The target is a PilZ domain-containing protein from Clostridium.

Target sequence: MIENFLDKKATILKKEKRANKRYKYDYNFKIESVNLKEINLDVLGVNISTNGIAFISNISFEKGDMLSIAFKFNNVTIPAIIKVQHVNICDTGFFVGGEFIAMQNMYREVLKRGCETFSVK

Starting binder: DLMALIYIIIKALEPLIKRIGRENPGKDFQIDVPLEGFTITLDVEYDVGDDPADDSFFITYDVVPNPQ

In silico complex, binder last:
């Protein structure tokens, strides 16, 4: 009888170590400012990872714009700064990809733990 | 407003962050910003791109009271 339980567990861990995996995030959140200029715009989330968040907006942005945002994750509202990396026109507006560039340490831990939970399921 | 302060600090320190990150590739680093009554500790993860315009970084920060 051949037992490969350890090999099975090792394989699962290797798959779960993929960085930048995107998870569905379809909640609205607020963009509080663009380049320090207050706008307080509600946008529709599309996906999230430990490194970034993507959303749909009725207005466009430029690559390199720095956005101050507040988004809900695991019953906590997380304030962060993101930098716009991509903007694409879609049927419902503008599809925007942002990269996190600043976050309080305690909120980054919430995001990392939540993303690990998504990976296990 | 803390987020406005963090934004201003990042913009002011961007040249320093880039210099340290490019001189020490693959290494995280910390910058302490002493202010009245508290210090902001910036933990910087800097990734060097193929071109300087492709550099990226992620800052995790904490607000630490100064000792009395």
């Amino acid at each position: 009888m051949i037992e490969n339980f350890l090999d099975k567990k090792a394989t699962i861990l290797k798959k779960e170590k993929r960085a930048n995996k995107r998870y569905k995030y379809d909640y609205n959140f607020k963009i509080e400012s663009v380049n320090l200029k207050e706008i307080n715009l509600d946008v529709l989330g599309v996906n999230i990872s430990t490194n970034g968040i993507a959303f749909i907006s009725n207005i466009s942005f430029e690559k390199g714009d720095m956005l101050s945002i507040a988004f809900k994750f695991n019953n906590v509202t997380i304030p962060a700064i993101i930098k716009v990396q991509h903007v694409n026109i879609c049927d419902t507006g503008f599809f925007v990809g942002g990269e996190f560039i600043a976050m309080q340490n305690m909120y980054r831990e919430v995001l990392k733990r939540g993303c690990e939970t998504f990976s296990v399921k | 407003d803390l987020m406005a302060l963090i934004y201003i600090i990042i913009k002011a320190l961007e040249p320093l962050i880039k210099r340290i990150g490019r001189e020490n590739p693959g290494k995280d680093f910390q910058i302490d910003v002493p202010l009245e009554g508290f210090t902001i500790t910036l933990d910087v993860e800097y990734d060097v791109g193929d071109d300087p315009a492709d550099d990226s970084f992620f800052i995790t920060y904490d607000v630490v009271p100064n000792p009395q």

All structures and binding outcomes here were predicted computationally, not measured.

## Design 1

The first substitutions were A4→Y/Y7→H/K11→E/F58→G. On the binder's helix, A4 grazed target L36, Y7 touched target N35, L36 and M66, and K11 met target M66. On its third strand, F58 covered target F100–M103 and R108.

The predicted effect was much weaker binding, and the start remained the working design. No reliable complex emerged, perhaps because two hydrophobic contacts were disrupted together.

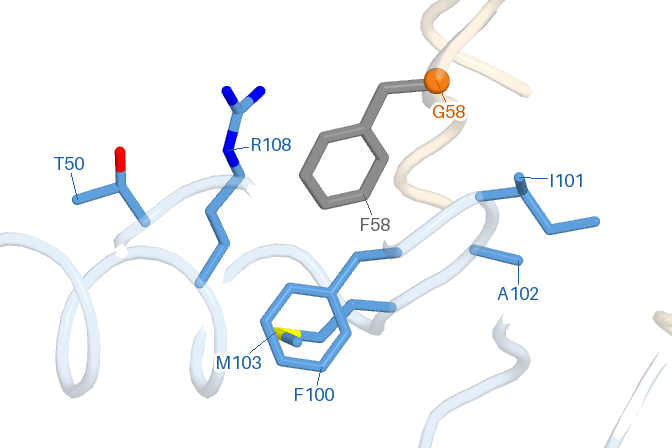
F58→G overlaid on the earlier pose, with the old side chain gray, the new residue orange, and target T50, F100–M103 and R108 blue. Here and below, any dashes link polar atoms that lie close in one sampled model; the text follows the consensus of the predictions, so the two can differ.

## Design 2

M3→R/Y7→R/E45→R/F58→N again replaced Y7 and F58, plus M3, which lay against target P79–I81, and E45, which paired with target R108.

With these introduced, the predicted complex was far weaker, and they were dropped. The binder's placement was uncertain; lost hydrophobic packing and charge repulsion were plausible causes.

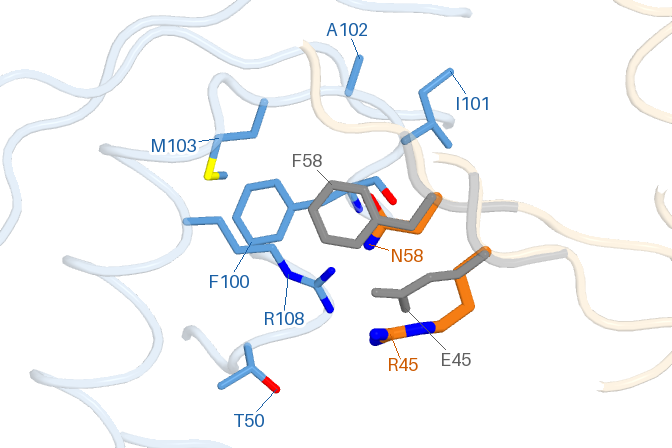
F58→N/E45→R overlaid on the earlier pose, beside target F100–M103 and R108.

## Design 3

D32→P replaced a first-strand aspartate that had no consistent target contact.

It yielded a much tighter predicted binder and became the working design. P32 rested against target K9, while on the helix L13 gained target L6, and L16 gained target E3 and D7. Proline may have stiffened the strand and removed a charge that was costly to bury.

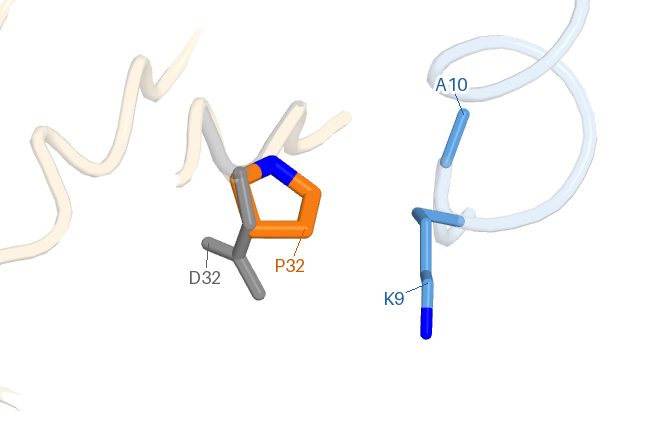
D32→P near target K9 and A10, with the old binder overlaid on the new pose.

## Design 4

F57→Y added a hydroxyl to a third-strand ring that brushed target F100 and I101.

No effect on affinity was expected, and the working design stood. Y57 sat more fully against target I101, apparently too small a gain to matter.

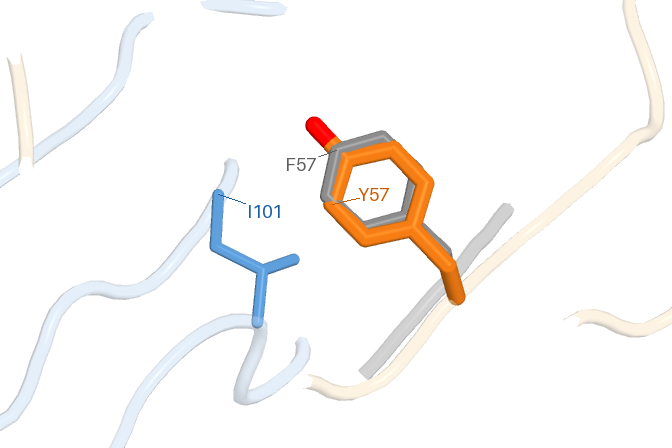
F57→Y beside target I101.

## Design 5

K27→L changed a loop lysine lying against target I12.

Binding was predicted to be neither stronger nor weaker, so K27 stayed. Leucine kept the contact, suggesting that lysine's hydrocarbon stem already did the job.

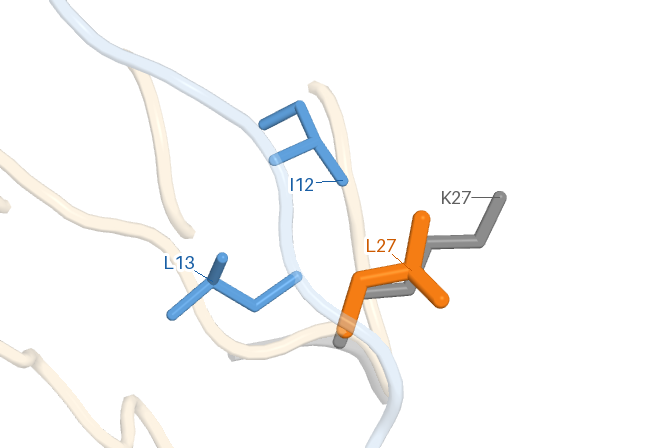
K27→L beside target I12 and L13.

## Design 6

Y7→A/F29→I/D43→F/F58→Y altered the packing rings Y7 and F58, along with F29, which touched target I12, and D43, which had no regular partner.

The modelled complex became far weaker, and the set was discarded. I29 kept its contact and F43 grazed target L13, but A7 hardly reached its patch and Y58 lost target A102 and M103. Both losses probably contributed.

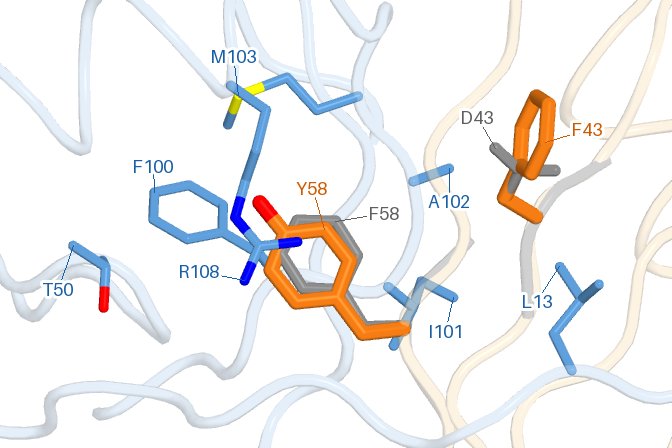
F58→Y/D43→F with target L13, F100–M103 and R108.

## Design 7

Next came D28→V/Q30→F/D47→Q/Y61→N. D28 and Q30 made backbone hydrogen bonds to target L13 and T11, respectively. D28 also paired with target R18, D47 paired with target K15 and R18, and Y61 covered target A102–Q104.

This gave a much looser predicted binder and was not kept. Those backbone bonds and salt bridges vanished, while N61 retained its own backbone bonds but packed only against target Q104. Losing the grip along target T11–R18 plausibly hurt.

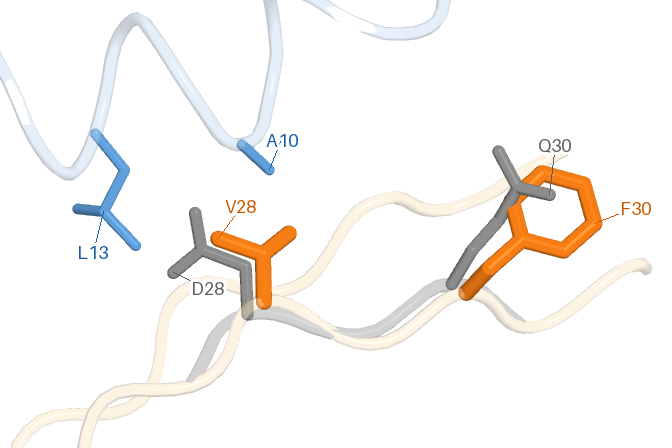
D28→V/Q30→F near target A10 and L13, with the old binder overlaid on the new pose.

## Design 8

F58→R put a charge in place of the ring covering target F100–M103 and R108.

The expected effect on affinity was negligible, and F58 stayed. R58 instead touched target N51 and formed a salt bridge with target E99, while binder I59 and T60 hydrogen-bonded to target R108. These polar contacts may have offset the lost packing.

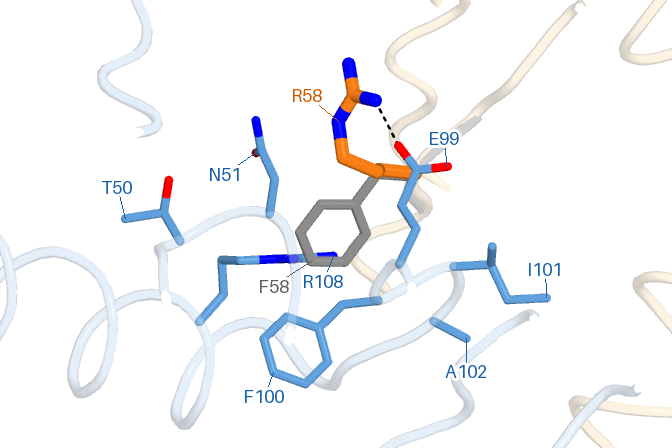
F58→R with target N51, E99, F100 and R108.

## Design 9

In I20→V/D43→E/E45→D/D47→P, helix residue I20 had skimmed target D7, A10 and I12. On the second strand, D43 was unpartnered, E45 paired with target R18, and D47 with target K15 and R18.

The computed result was much weaker binding, so none was kept. No replacement held a target contact. Aspartate was perhaps too short at 45, and proline removed the charge at 47.

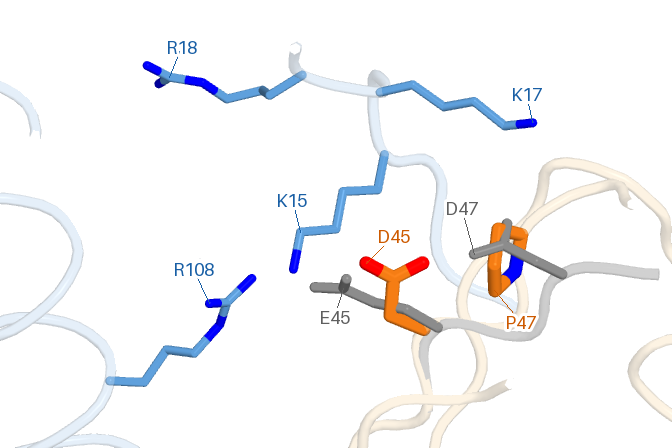
E45→D/D47→P with target K15, K17, R18 and R108.

## Design 10

I31→L/P32→R/D47→N/D62→N replaced the proline against target K9 and the salt-bridging D47. I31 had lightly touched target L6 and A10, and D62 target N105.

With these in place, the computed complex was weaker, and they were dropped. The binder shifted, L31, R32 and N47 had no lasting contacts, and the helix left target E3 and L6. Removing proline may have undone some of its benefit.

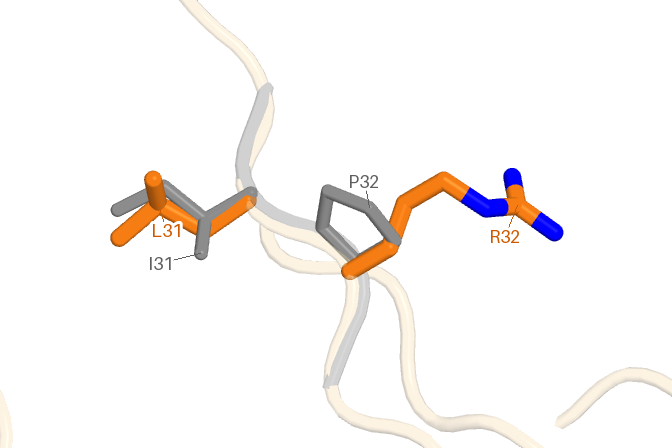
P32→R/I31→L with the old binder overlaid on the new pose and no target residue near enough to show.

## Design 11

L16→E placed an acid where the helix met target E3, L6 and D7.

The resulting binder was predicted to match the working design, which was retained. E16 only grazed target L6, but binder L13 reached target F5 and binder E14 paired with target K83, possibly compensating.

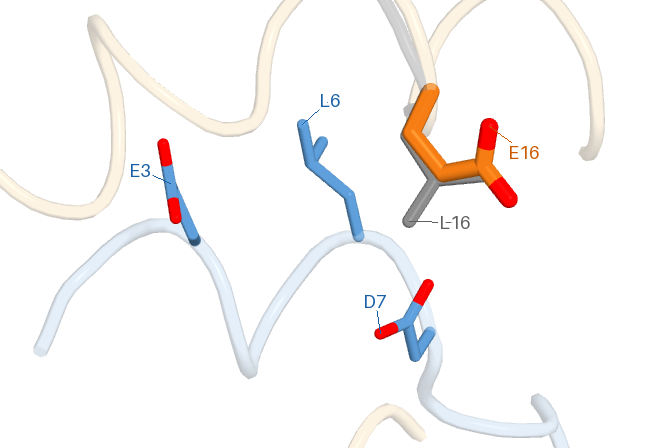
L16→E beside target E3, L6 and D7.

## Design 12

F57→L removed the ring that brushed target F100 and I101.

The predicted effect on affinity was detrimental, so F57 stayed. Leucine made similarly light contact, but binder K11 lost target M66 and binder E45 lost target R18. The local contacts did not explain these distant losses.

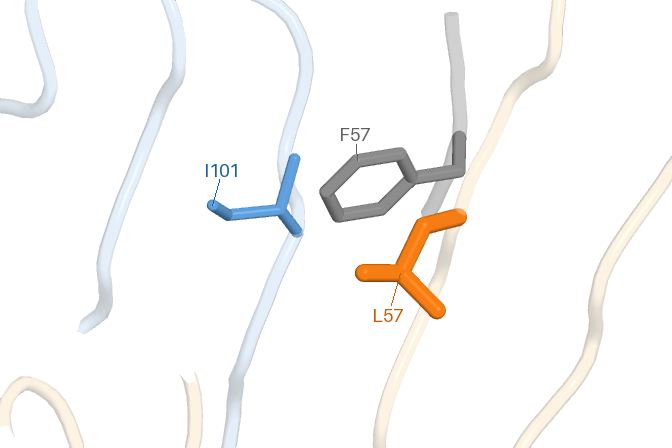
F57→L beside target I101.

## Design 13

Before R19→N/I20→F/T60→N/D62→L, R19 formed a salt bridge with target D7 and T60 leaned on target R108, while I20 and D62 made only glancing contacts.

Binding was expected to become much weaker, and the set was rejected. N60 hydrogen-bonded to target R108 and L62 met target N105, but the binder moved and lost helix contacts with target E3, L6 and D7. The strand's gains apparently could not offset that shift.

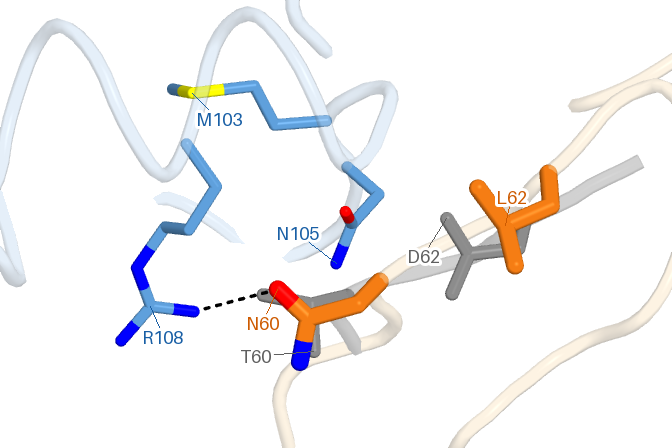
T60→N/D62→L with target M103, N105 and R108.

## Design 14

F58→Y, now alone, added a hydroxyl to the ring over target F100–M103 and R108.

Once it was introduced, the modelled complex was weaker, and phenylalanine stayed. Y58 hydrogen-bonded to target R108 but lost target A102 and M103. Unlike arginine's new interactions, this bond seemingly did not repay the lost packing.

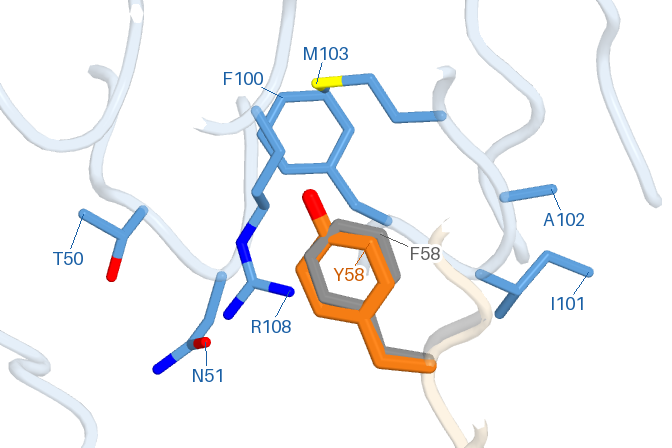
F58→Y with target F100–M103 and R108.

## Design 15

Q30→R/G49→E/F57→Y/Y61→F changed Q30, backbone-bonded to target T11; G49, in a loop without target contacts; F57, brushing target F100 and I101; and Y61, covering target A102–Q104.

Together they yielded a tighter predicted binder, which became the working design. R30 kept its backbone bond and reached target L13, Y57 settled against target I101, and binder Y7 gained target I81. F61 still covered target M103 and Q104, while E49 remained unpartnered. Extra packing may have helped, but no single substitution could be credited, and F57→Y alone had been neutral.

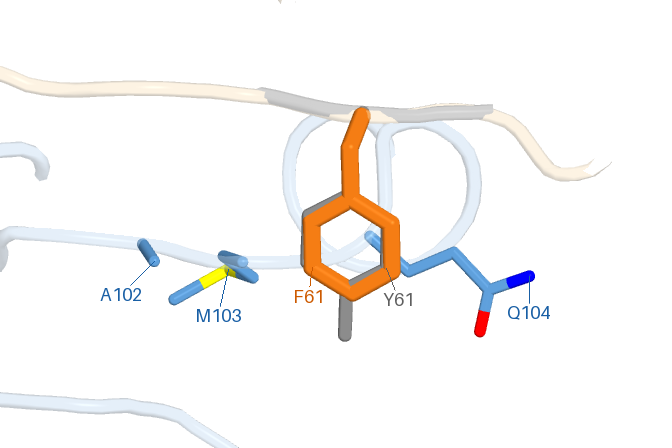
Y61→F beside target A102, M103 and Q104.

## Design 16

Y7→W/Y46→F/D47→P/F58→I followed. Y7 now touched target N35, L36, M66 and I81, Y46 had no regular partner, D47 only grazed target K15, and F58 still covered its patch.

The expected effect on affinity was strongly detrimental, and nothing was carried forward. W7 kept the same partners, and F46 and P47 gained backbone hydrogen bonds, but I58 touched only target N51. Giving up the ring's packing without a compensating salt bridge may have been costly.

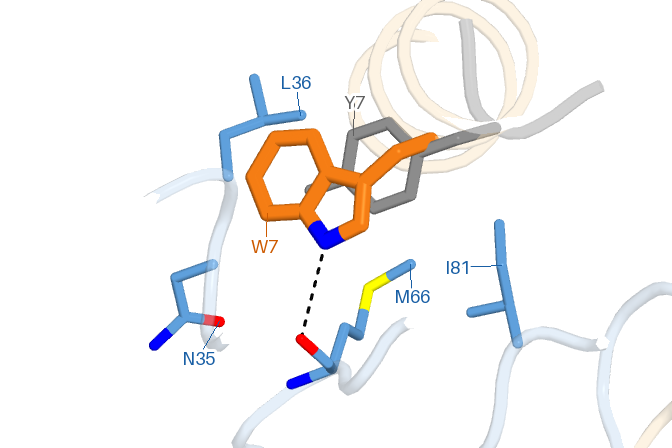
Y7→W among target N35, L36, M66 and I81.

## Design 17

Y7→F/I20→V/I59→V/F61→D altered the same helix ring, the lightly engaged I20, and two backbone-paired residues: I59 with target I101 and M103, and F61 with target M103 and N105.

The predicted effect was much weaker binding, and the working design stood. F7 and V59 gained packing, but D61 lost the backbone pairing, and the binder shifted off target E3 and L6. Aspartate, a poor strand former, was a plausible cause.

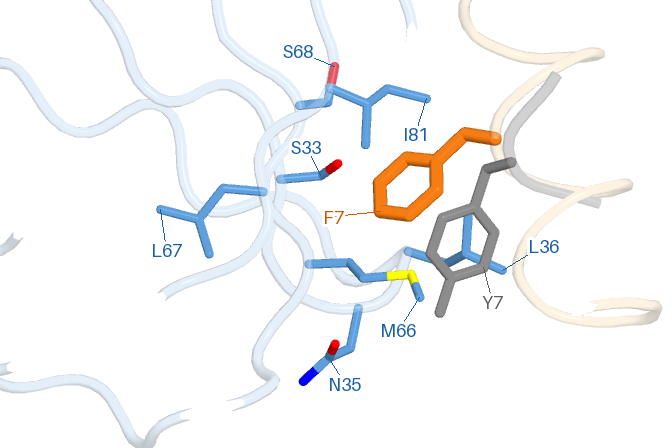
Y7→F among target N35, L36, M66–S68 and I81.

## Design 18

L13→W enlarged a helix residue resting on target L6.

With tryptophan introduced, the complex was predicted to be about as tight, and leucine stayed. W13 found no stable partner, and binder L16 and R19 lost their contacts with target D7. The contacts did not explain why this was tolerated.

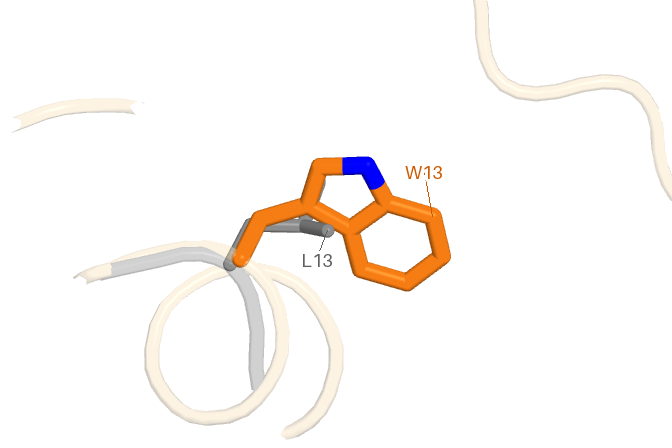
L13→W with the old binder overlaid on the new pose and no target residue near enough to show.

## What the predictions favor

The best overall was design 15, carrying Q30→R/D32→P/G49→E/F57→Y/Y61→F and predicted to bind far better than the start.

Final binder: DLMALIYIIIKALEPLIKRIGRENPGKDFRIPVPLEGFTITLDVEYDVEDDPADDSYFITFDVVPNPQ

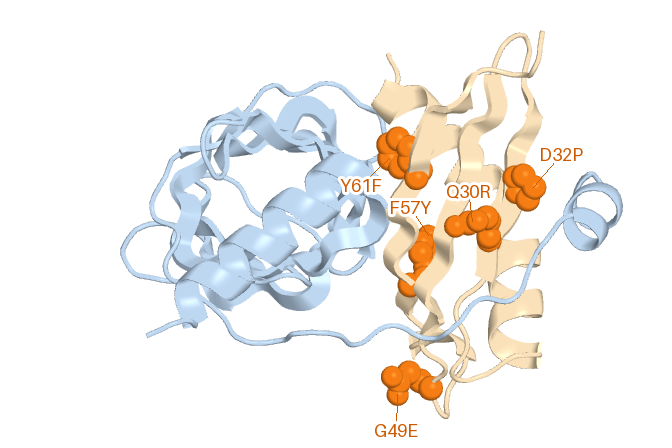
The final complex, with the target pale blue, the binder pale orange and side chains differing from the start as orange spheres.

The predictions favored backbone pairing along two stretches: binder 59 and 61 with target I101–N105, and binder 28 and 30 with target T11–L13. Proline at binder 32, against target K9, was the only substitution shown to help by itself.

Among binder side chains, they favored aromatic rings at 57 and 61 and phenylalanine at 58, although arginine there did as well through different contacts. The best design also kept M3 against target P79–I81, a ring at 7 over target L36 and M66, and E45 paired with target R18. Evidence for positions 3, 7, 45 and 61 came only from combined substitutions. Binder 13, 16 and 27 each tolerated the single substitution tried.

The predictions argued against leucine at 57, tyrosine at 58, and combinations that stripped the hydrophobic contacts, broke the backbone pairing or removed the acids facing target K15 and R18.